The antibody in this design covers a mostly helical surface of a universal stress protein from Hyphomicrobiales. One helix presents a row of charged and polar side chains and ends in a short loop, while a neighbouring helix adds some nonpolar ones.

The target sequence: MAGGKRLLCCVNGSAHAVRAVELACRLGPALGLGLTFLVVNHLRSASGFPPIRALQPEEAKEILDTAVRYARTHGIHDVGAEALEAADVAACVLDYARTRDIEHIVVGTGNPPFIGRLLIGSVSEAIVSGAHCPVTVAR

The starting antibody Fv: VH: QVQLKESGPGLVAPSQSLSITCTVSGFSLTDYSVHWVRQPPGKGLEWLGVIFSNGNTAYNSALMSRLSINRDNSKSQVFLKLNSLQTDDTAIYYCARLEFLGDEALNYWGQGTLVTVSA VL: DIQMTQSPASLSASVGETVTITCRASENIKKFVAWYQHKQGKSPQLLVYNAKNLAEGVPSRFSGSGSGTQFSLKINSLQPEDFGSYYCQHDYDAPFTFGGGTKLEIK

Every structure and binding outcome here is a computed prediction, with no measurement behind it. Numbering runs sequentially along each chain rather than following an antibody scheme. Antibody residues are labelled heavy or light, and unlabelled residues belong to the target.

At the start, the light chain faces E62, D65, T66, R69 and R72, while the heavy chain covers T73 to G75 and reaches across to V18 and Y70. Each mutant is built from the reference, the best design so far, and compared with it.

## Heavy 54 to leucine

Changing N to L at position 54, in heavy CDR-H2, ranks far higher than the starting design. The asparagine makes a hydrogen bond to the backbone of G75. Leucine gives that up and settles against P29 and I76, and elsewhere light D91 draws closer against R69. Burying a nonpolar side chain beside proline and isoleucine seems to be worth more than the lost bond. This mutant becomes the reference.

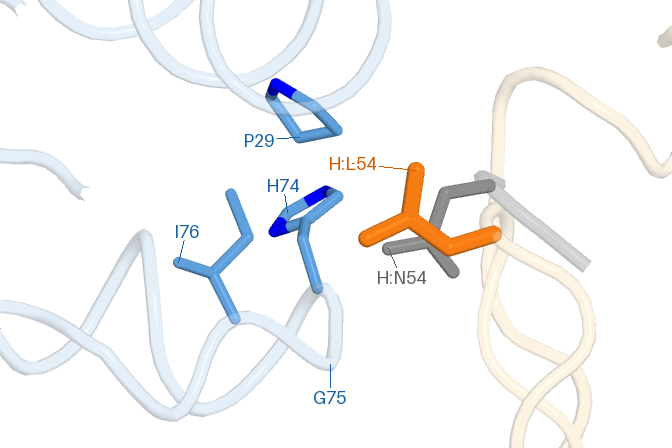
Heavy N to L at position 54 near P29, G75 and I76, with the old side chain in gray, the new one in orange and target residues in blue. Here and below, any dashes link polar atoms that lie close in one sampled model; the description keeps to bonds found in a majority of the models.

## Heavy 54 to lysine

With L to K at heavy position 54, the design ranks lower. Lysine still reaches P29 but loses I76, and a new contact between heavy L101 and E22 does not compensate. A flexible, charged side chain is probably a poorer match for this nonpolar spot, so leucine stays.

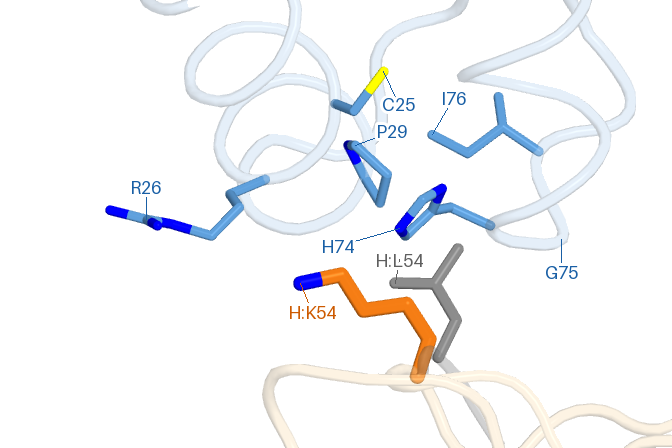
Heavy L to K at position 54, shown with P29, G75 and I76.

## Light 30, 50 and 92

Three light edits, K to H at position 30, N to Y at position 50 and Y to N at position 92, together rank far lower. In the reference, light K30 lies against D65, though near the like charge of K61. Light N50 hydrogen bonds to R69, and light Y92 only grazes R69 and R72. The mutant has no reliable modelled placement, so lost charge or added bulk beside R69 can only be suspected.

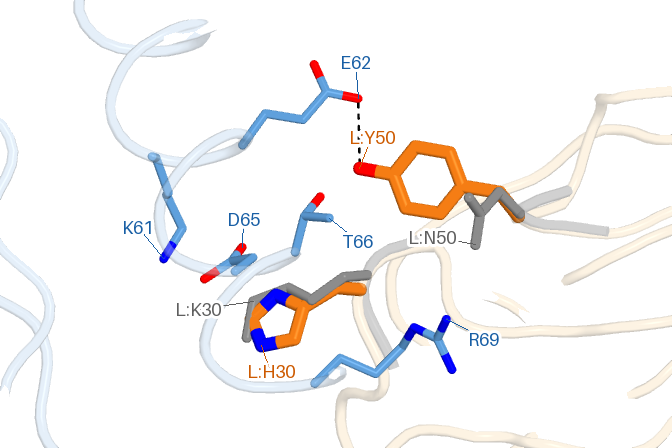
Light K to H at position 30 and N to Y at position 50, near K61, D65 and R69.

## Heavy 56 and light 91

Pairing N to Q at heavy position 56 with D to Y at light position 91 ranks far lower. Heavy N56 normally bonds to the G75 backbone, and light D91 forms a salt bridge with R69. Glutamine lengthens the first side chain, and tyrosine removes the charge of the second. Either could matter, but the complex is too uncertain to show which.

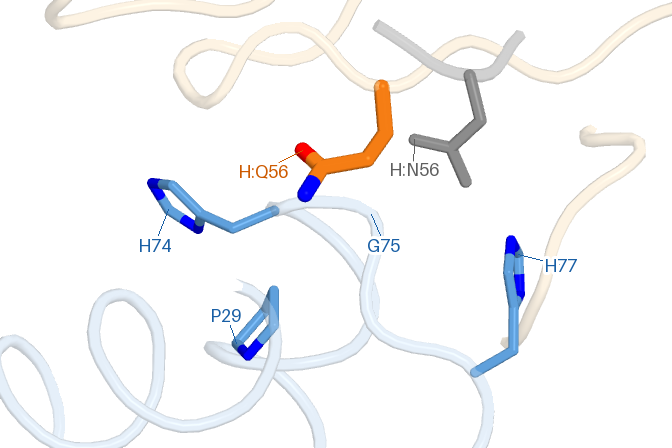
Heavy N to Q at position 56, beside H74, G75 and H77.

## Heavy 33 and light 32

This mutant carries S to Y at heavy position 33 and F to Y at light position 32, and it ranks far lower. The small heavy S33 hydrogen bonds to the backbone of T73, while light F32 rests across D65, T66 and R69. Both replacements need more room, which these sites may lack, although no dependable model emerges to confirm a clash.

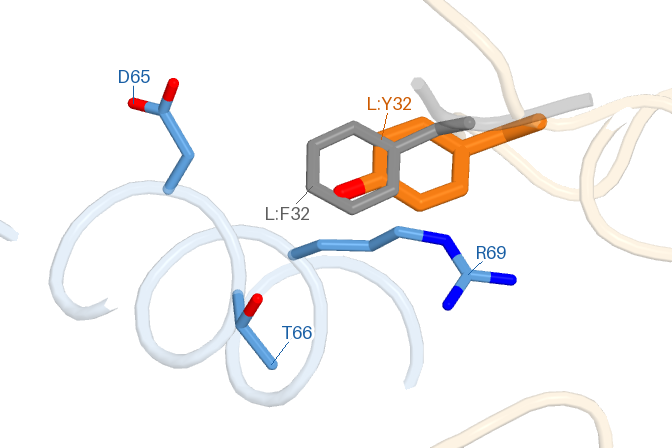
Light F to Y at position 32, with D65, T66 and R69.

## Light 30, 32 and 50

In the light chain, K to H at position 30, F to E at position 32 and N to D at position 50 rank far lower as a set. Acids near R69 might look attractive, but light F32 also touches D65, which could repel a glutamate. The edits also remove the aromatic ring and the lysine beside D65. With no trustworthy structure, these explanations remain guesses.

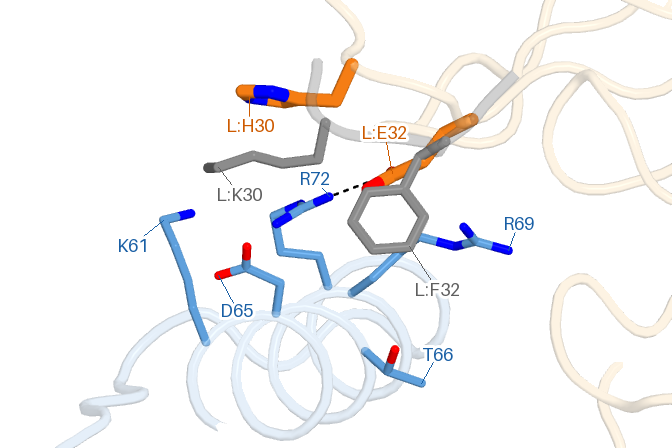
Light F to E at position 32 and K to H at position 30, near K61, D65 and R69.

## Heavy 52 and light 96

The combination of F to S at heavy position 52 and F to Y at light position 96 ranks far lower. Both phenylalanines touch T73, and heavy F52 extends over H74 and G75. Serine probably leaves much of that surface bare, while tyrosine brings a hydroxyl to a nonpolar contact. The prediction cannot place this mutant with confidence.

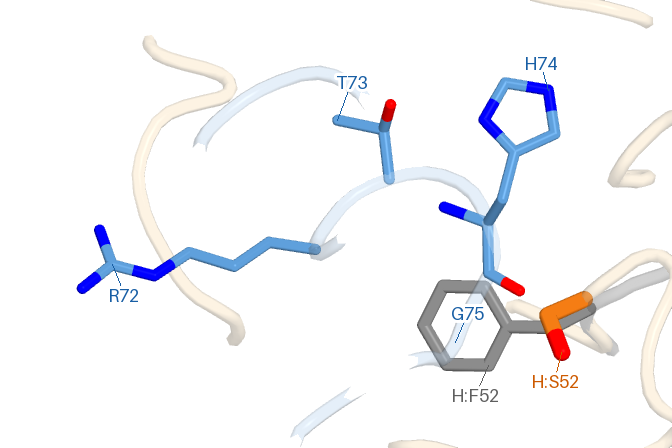
Heavy F to S at position 52, overlaid on the reference pose beside T73, H74 and G75.

## Heavy 52, light 32 and 93

Here the edits are F to M at heavy position 52, F to H at light position 32 and D to Q at light position 93. The result ranks far lower. Methionine stays nonpolar but lacks a flat face for T73 to G75, histidine is smaller and more polar than light F32, and glutamine removes the negative charge next to R72. The binding arrangement is unresolved, and so is each edit's share of the loss.

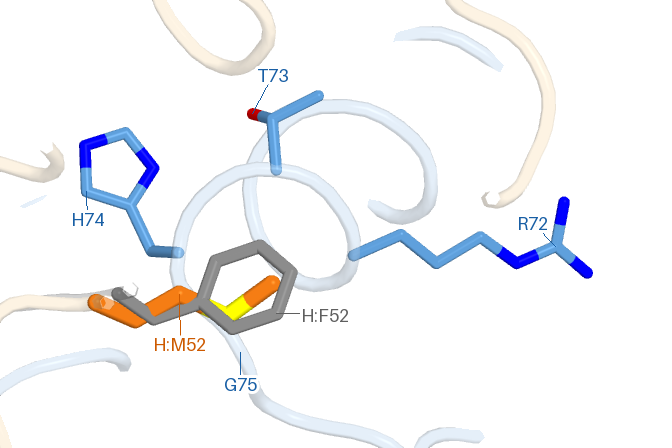
Heavy F to M at position 52, superimposed on the reference pose with R72 through G75.

## Heavy 102, light 32 and 92

Making G to W at heavy position 102, F to L at light position 32 and Y to H at light position 92 ranks far lower. Heavy G102 only brushes V18, and light Y92 has little contact to lose. Tryptophan might crowd CDR-H3 or alter its shape, and leucine might cover D65, T66 and R69 less well than a ring. No convincing complex is available to check either idea.

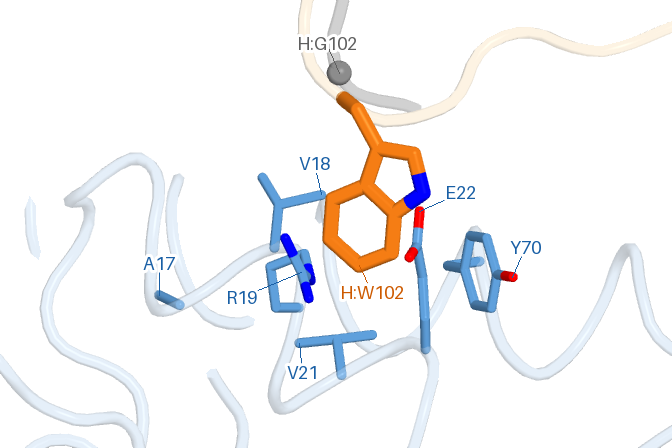
Heavy G to W at position 102, placed on the reference pose near V18, V21, E22 and Y70.

## Heavy 101 and light 92

With L to F at heavy position 101 and Y to F at light position 92, the design ranks higher. In the reference, heavy L101 leans only on Y70. Phenylalanine spreads from there to V18, V21, E22 and T66, bridging the two helices. Light F92 skims R69 and R72 much as the tyrosine does. The contacts point to the heavy edit, though this pair alone cannot establish that. Both edits enter the reference.

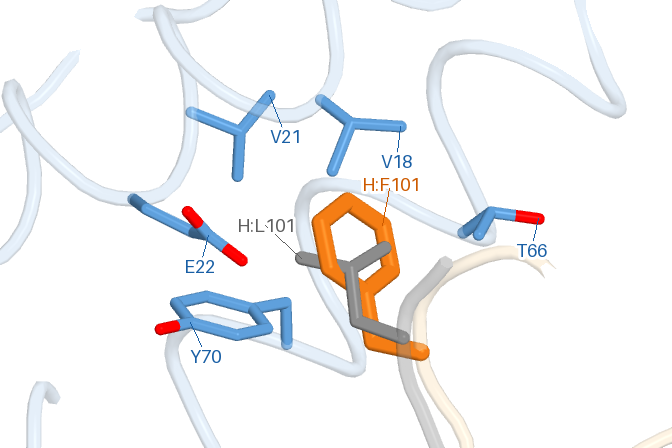
Heavy L to F at position 101, among V18, V21, E22, T66 and Y70.

## Light 32 and 96

Two light edits, F to Q at position 32 and F to Q at position 96, rank far lower. The original rings lie along the same target helix, light F32 at D65, T66 and R69, and light F96 at T73. Flexible amides probably cannot replace those broad surfaces, but the model is too unsure to show new contacts.

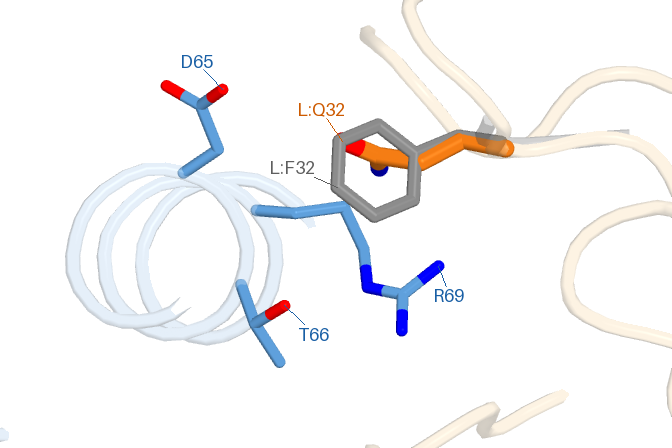
Light F to Q at position 32, laid over the reference pose with D65, T66 and R69.

## Heavy 105, 106 and 107

In heavy CDR-H3, A to S at position 105, L to R at position 106 and N to D at position 107 together rank higher. None of these residues holds a lasting contact with the target, before or after. Elsewhere, heavy S53 gains a hydrogen bond to H74 and heavy E99 comes to rest against Y70. The edits may adjust how the loop sits, but direct contacts do not explain the gain. All three are carried forward.

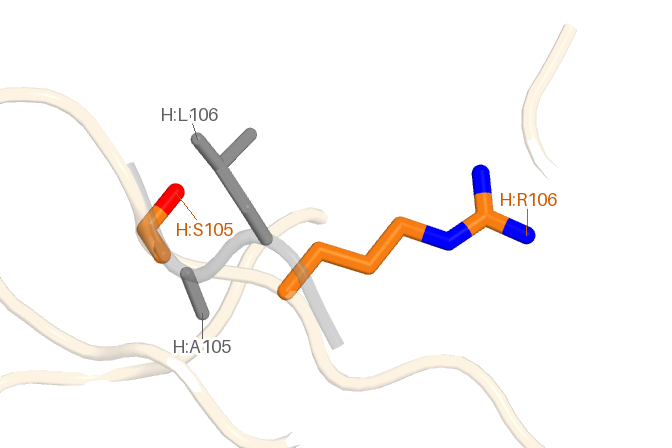
Heavy A to S at position 105 and L to R at position 106, with no target residue close enough to draw.

## Light 32 and 91

Combining F to M at light position 32 with D to E at light position 91 ranks far lower. Methionine keeps D65 and R69 but loses T66, and glutamate preserves the salt bridge to R69. Heavy N56 also eases away from G75, and light K31 from E62. Keeping the charge and the nonpolar character is evidently not enough, which suggests that shape matters at one or both positions.

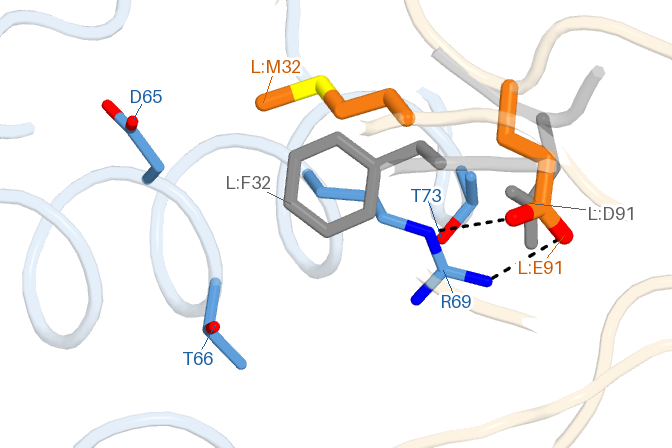
Light F to M at position 32 and D to E at position 91, with D65, T66, R69 and T73.

## Heavy 100 and 101

The heavy edits F to A at position 100 and F to I at position 101 rank far lower. The backbone hydrogen bond from heavy F100 to R69 dwindles to a faint contact, and isoleucine finds no stable hold where heavy F101 spans the helices. Heavy S53 loses its bond to H74, heavy E99 slips off Y70, and light D91 fits less closely against R69. Shrinking both side chains appears to loosen the wider interface.

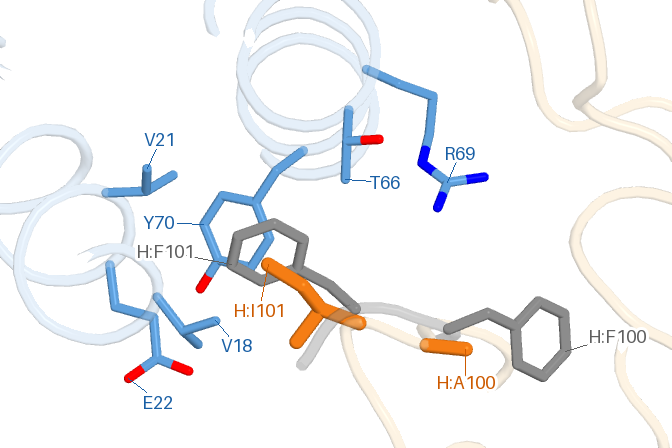
Heavy F to A at position 100 and F to I at position 101, near V18, E22, R69 and Y70.

## Heavy 32, light 32 and 96

A mutant with Y to H at heavy position 32, F to Q at light position 32 and F to H at light position 96 ranks far lower. Heavy Y32 has only a marginal contact with H74, so the likelier cause is the loss of the light phenylalanines along D65 to T73. That is an inference from the reference, since the mutant's own position on the target is uncertain.

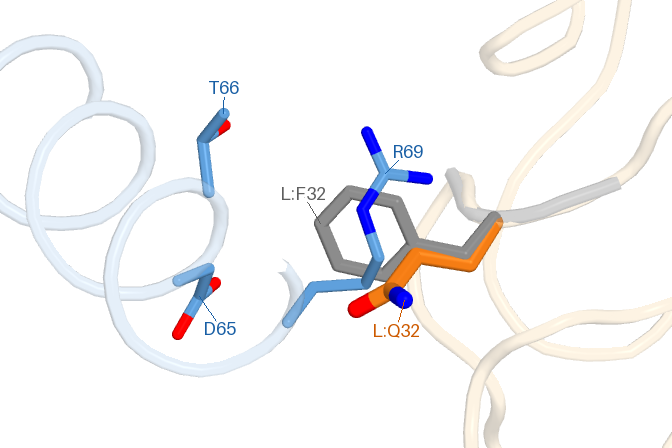
Light F to Q at position 32, set onto the reference pose beside D65, T66 and R69.

## Heavy 54 to phenylalanine

On its own, L to F at heavy position 54 ranks lower. The ring keeps P29 and I76 and adds C25 and R26, but heavy N56 loses its close fit against G75. The extra bulk may displace that neighbour. Leucine stays, apparently because it covers the nonpolar spot without disturbing the loop.

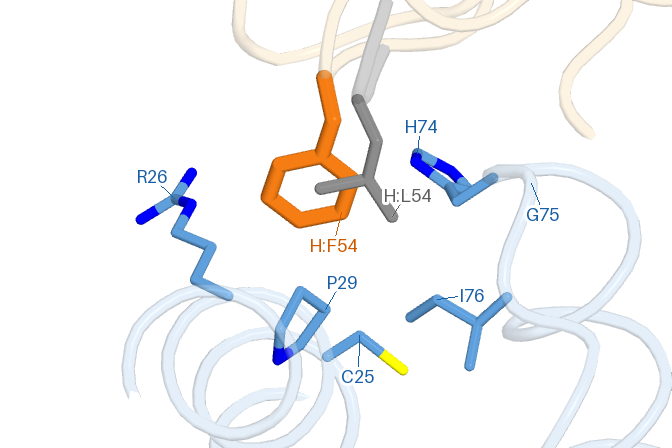
Heavy L to F at position 54, with C25, R26, P29, G75 and I76.

## Heavy 101 to leucine

The single edit F to L at heavy position 101 ranks far lower. Leucine touches V18, E22 and Y70 but misses V21 and T66. The contacts of heavy S53 with H74 and heavy E99 with Y70 go too. This reversal isolates the phenylalanine's value in the current reference, and suggests that its ring both fills the site and steadies nearby contacts.

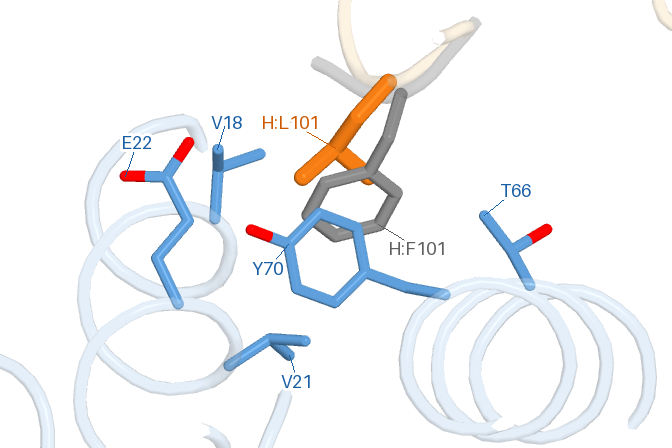
Heavy F to L at position 101, surrounded by V18, V21, E22, T66 and Y70.

## What the predictions favor

The best design carries heavy L54, F101, S105, R106 and D107, plus light F92. It ranks far higher than the start, and its interface is modelled with confidence.

The final sequence: VH: QVQLKESGPGLVAPSQSLSITCTVSGFSLTDYSVHWVRQPPGKGLEWLGVIFSLGNTAYNSALMSRLSINRDNSKSQVFLKLNSLQTDDTAIYYCARLEFFGDESRDYWGQGTLVTVSA VL: DIQMTQSPASLSASVGETVTITCRASENIKKFVAWYQHKQGKSPQLLVYNAKNLAEGVPSRFSGSGSGTQFSLKINSLQPEDFGSYYCQHDFDAPFTFGGGTKLEIK

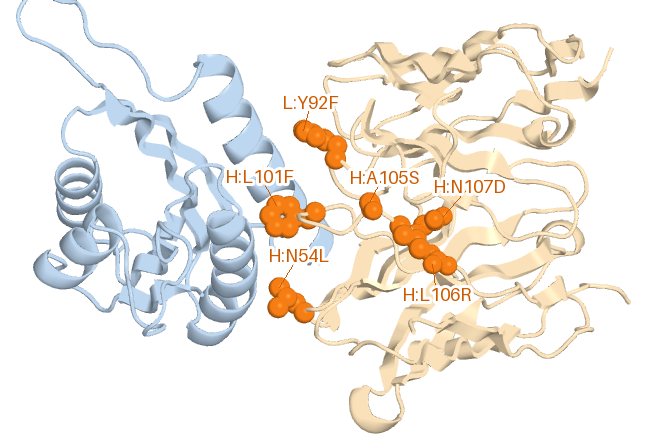
The whole final complex, with the target in pale blue, the binder in pale orange and the side chains that differ from the start as orange spheres.

The clearest predicted preferences are for nonpolar side chains of the right size. At heavy 54, P29 and I76 favor leucine over asparagine, lysine or phenylalanine. At heavy 101, the surface around V18, V21, T66 and Y70 favors phenylalanine over leucine. Heavy S105, R106 and D107 help as a group, apparently indirectly.

The remaining positions change only in combination, so their lessons are less certain. The predictions favor keeping phenylalanine at light 32, light 96, heavy 52 and heavy 100, and small polar residues at heavy 33 and 56 to bond with the backbone of T73 and G75. The modelled interface also pairs light K30 with D65, light K31 with E62, light N50 and D91 with R69, and heavy S53 and E99 with H74. The edits to avoid are those that strip these rings, disturb the partners of R69 or add bulk beside the loop at G75.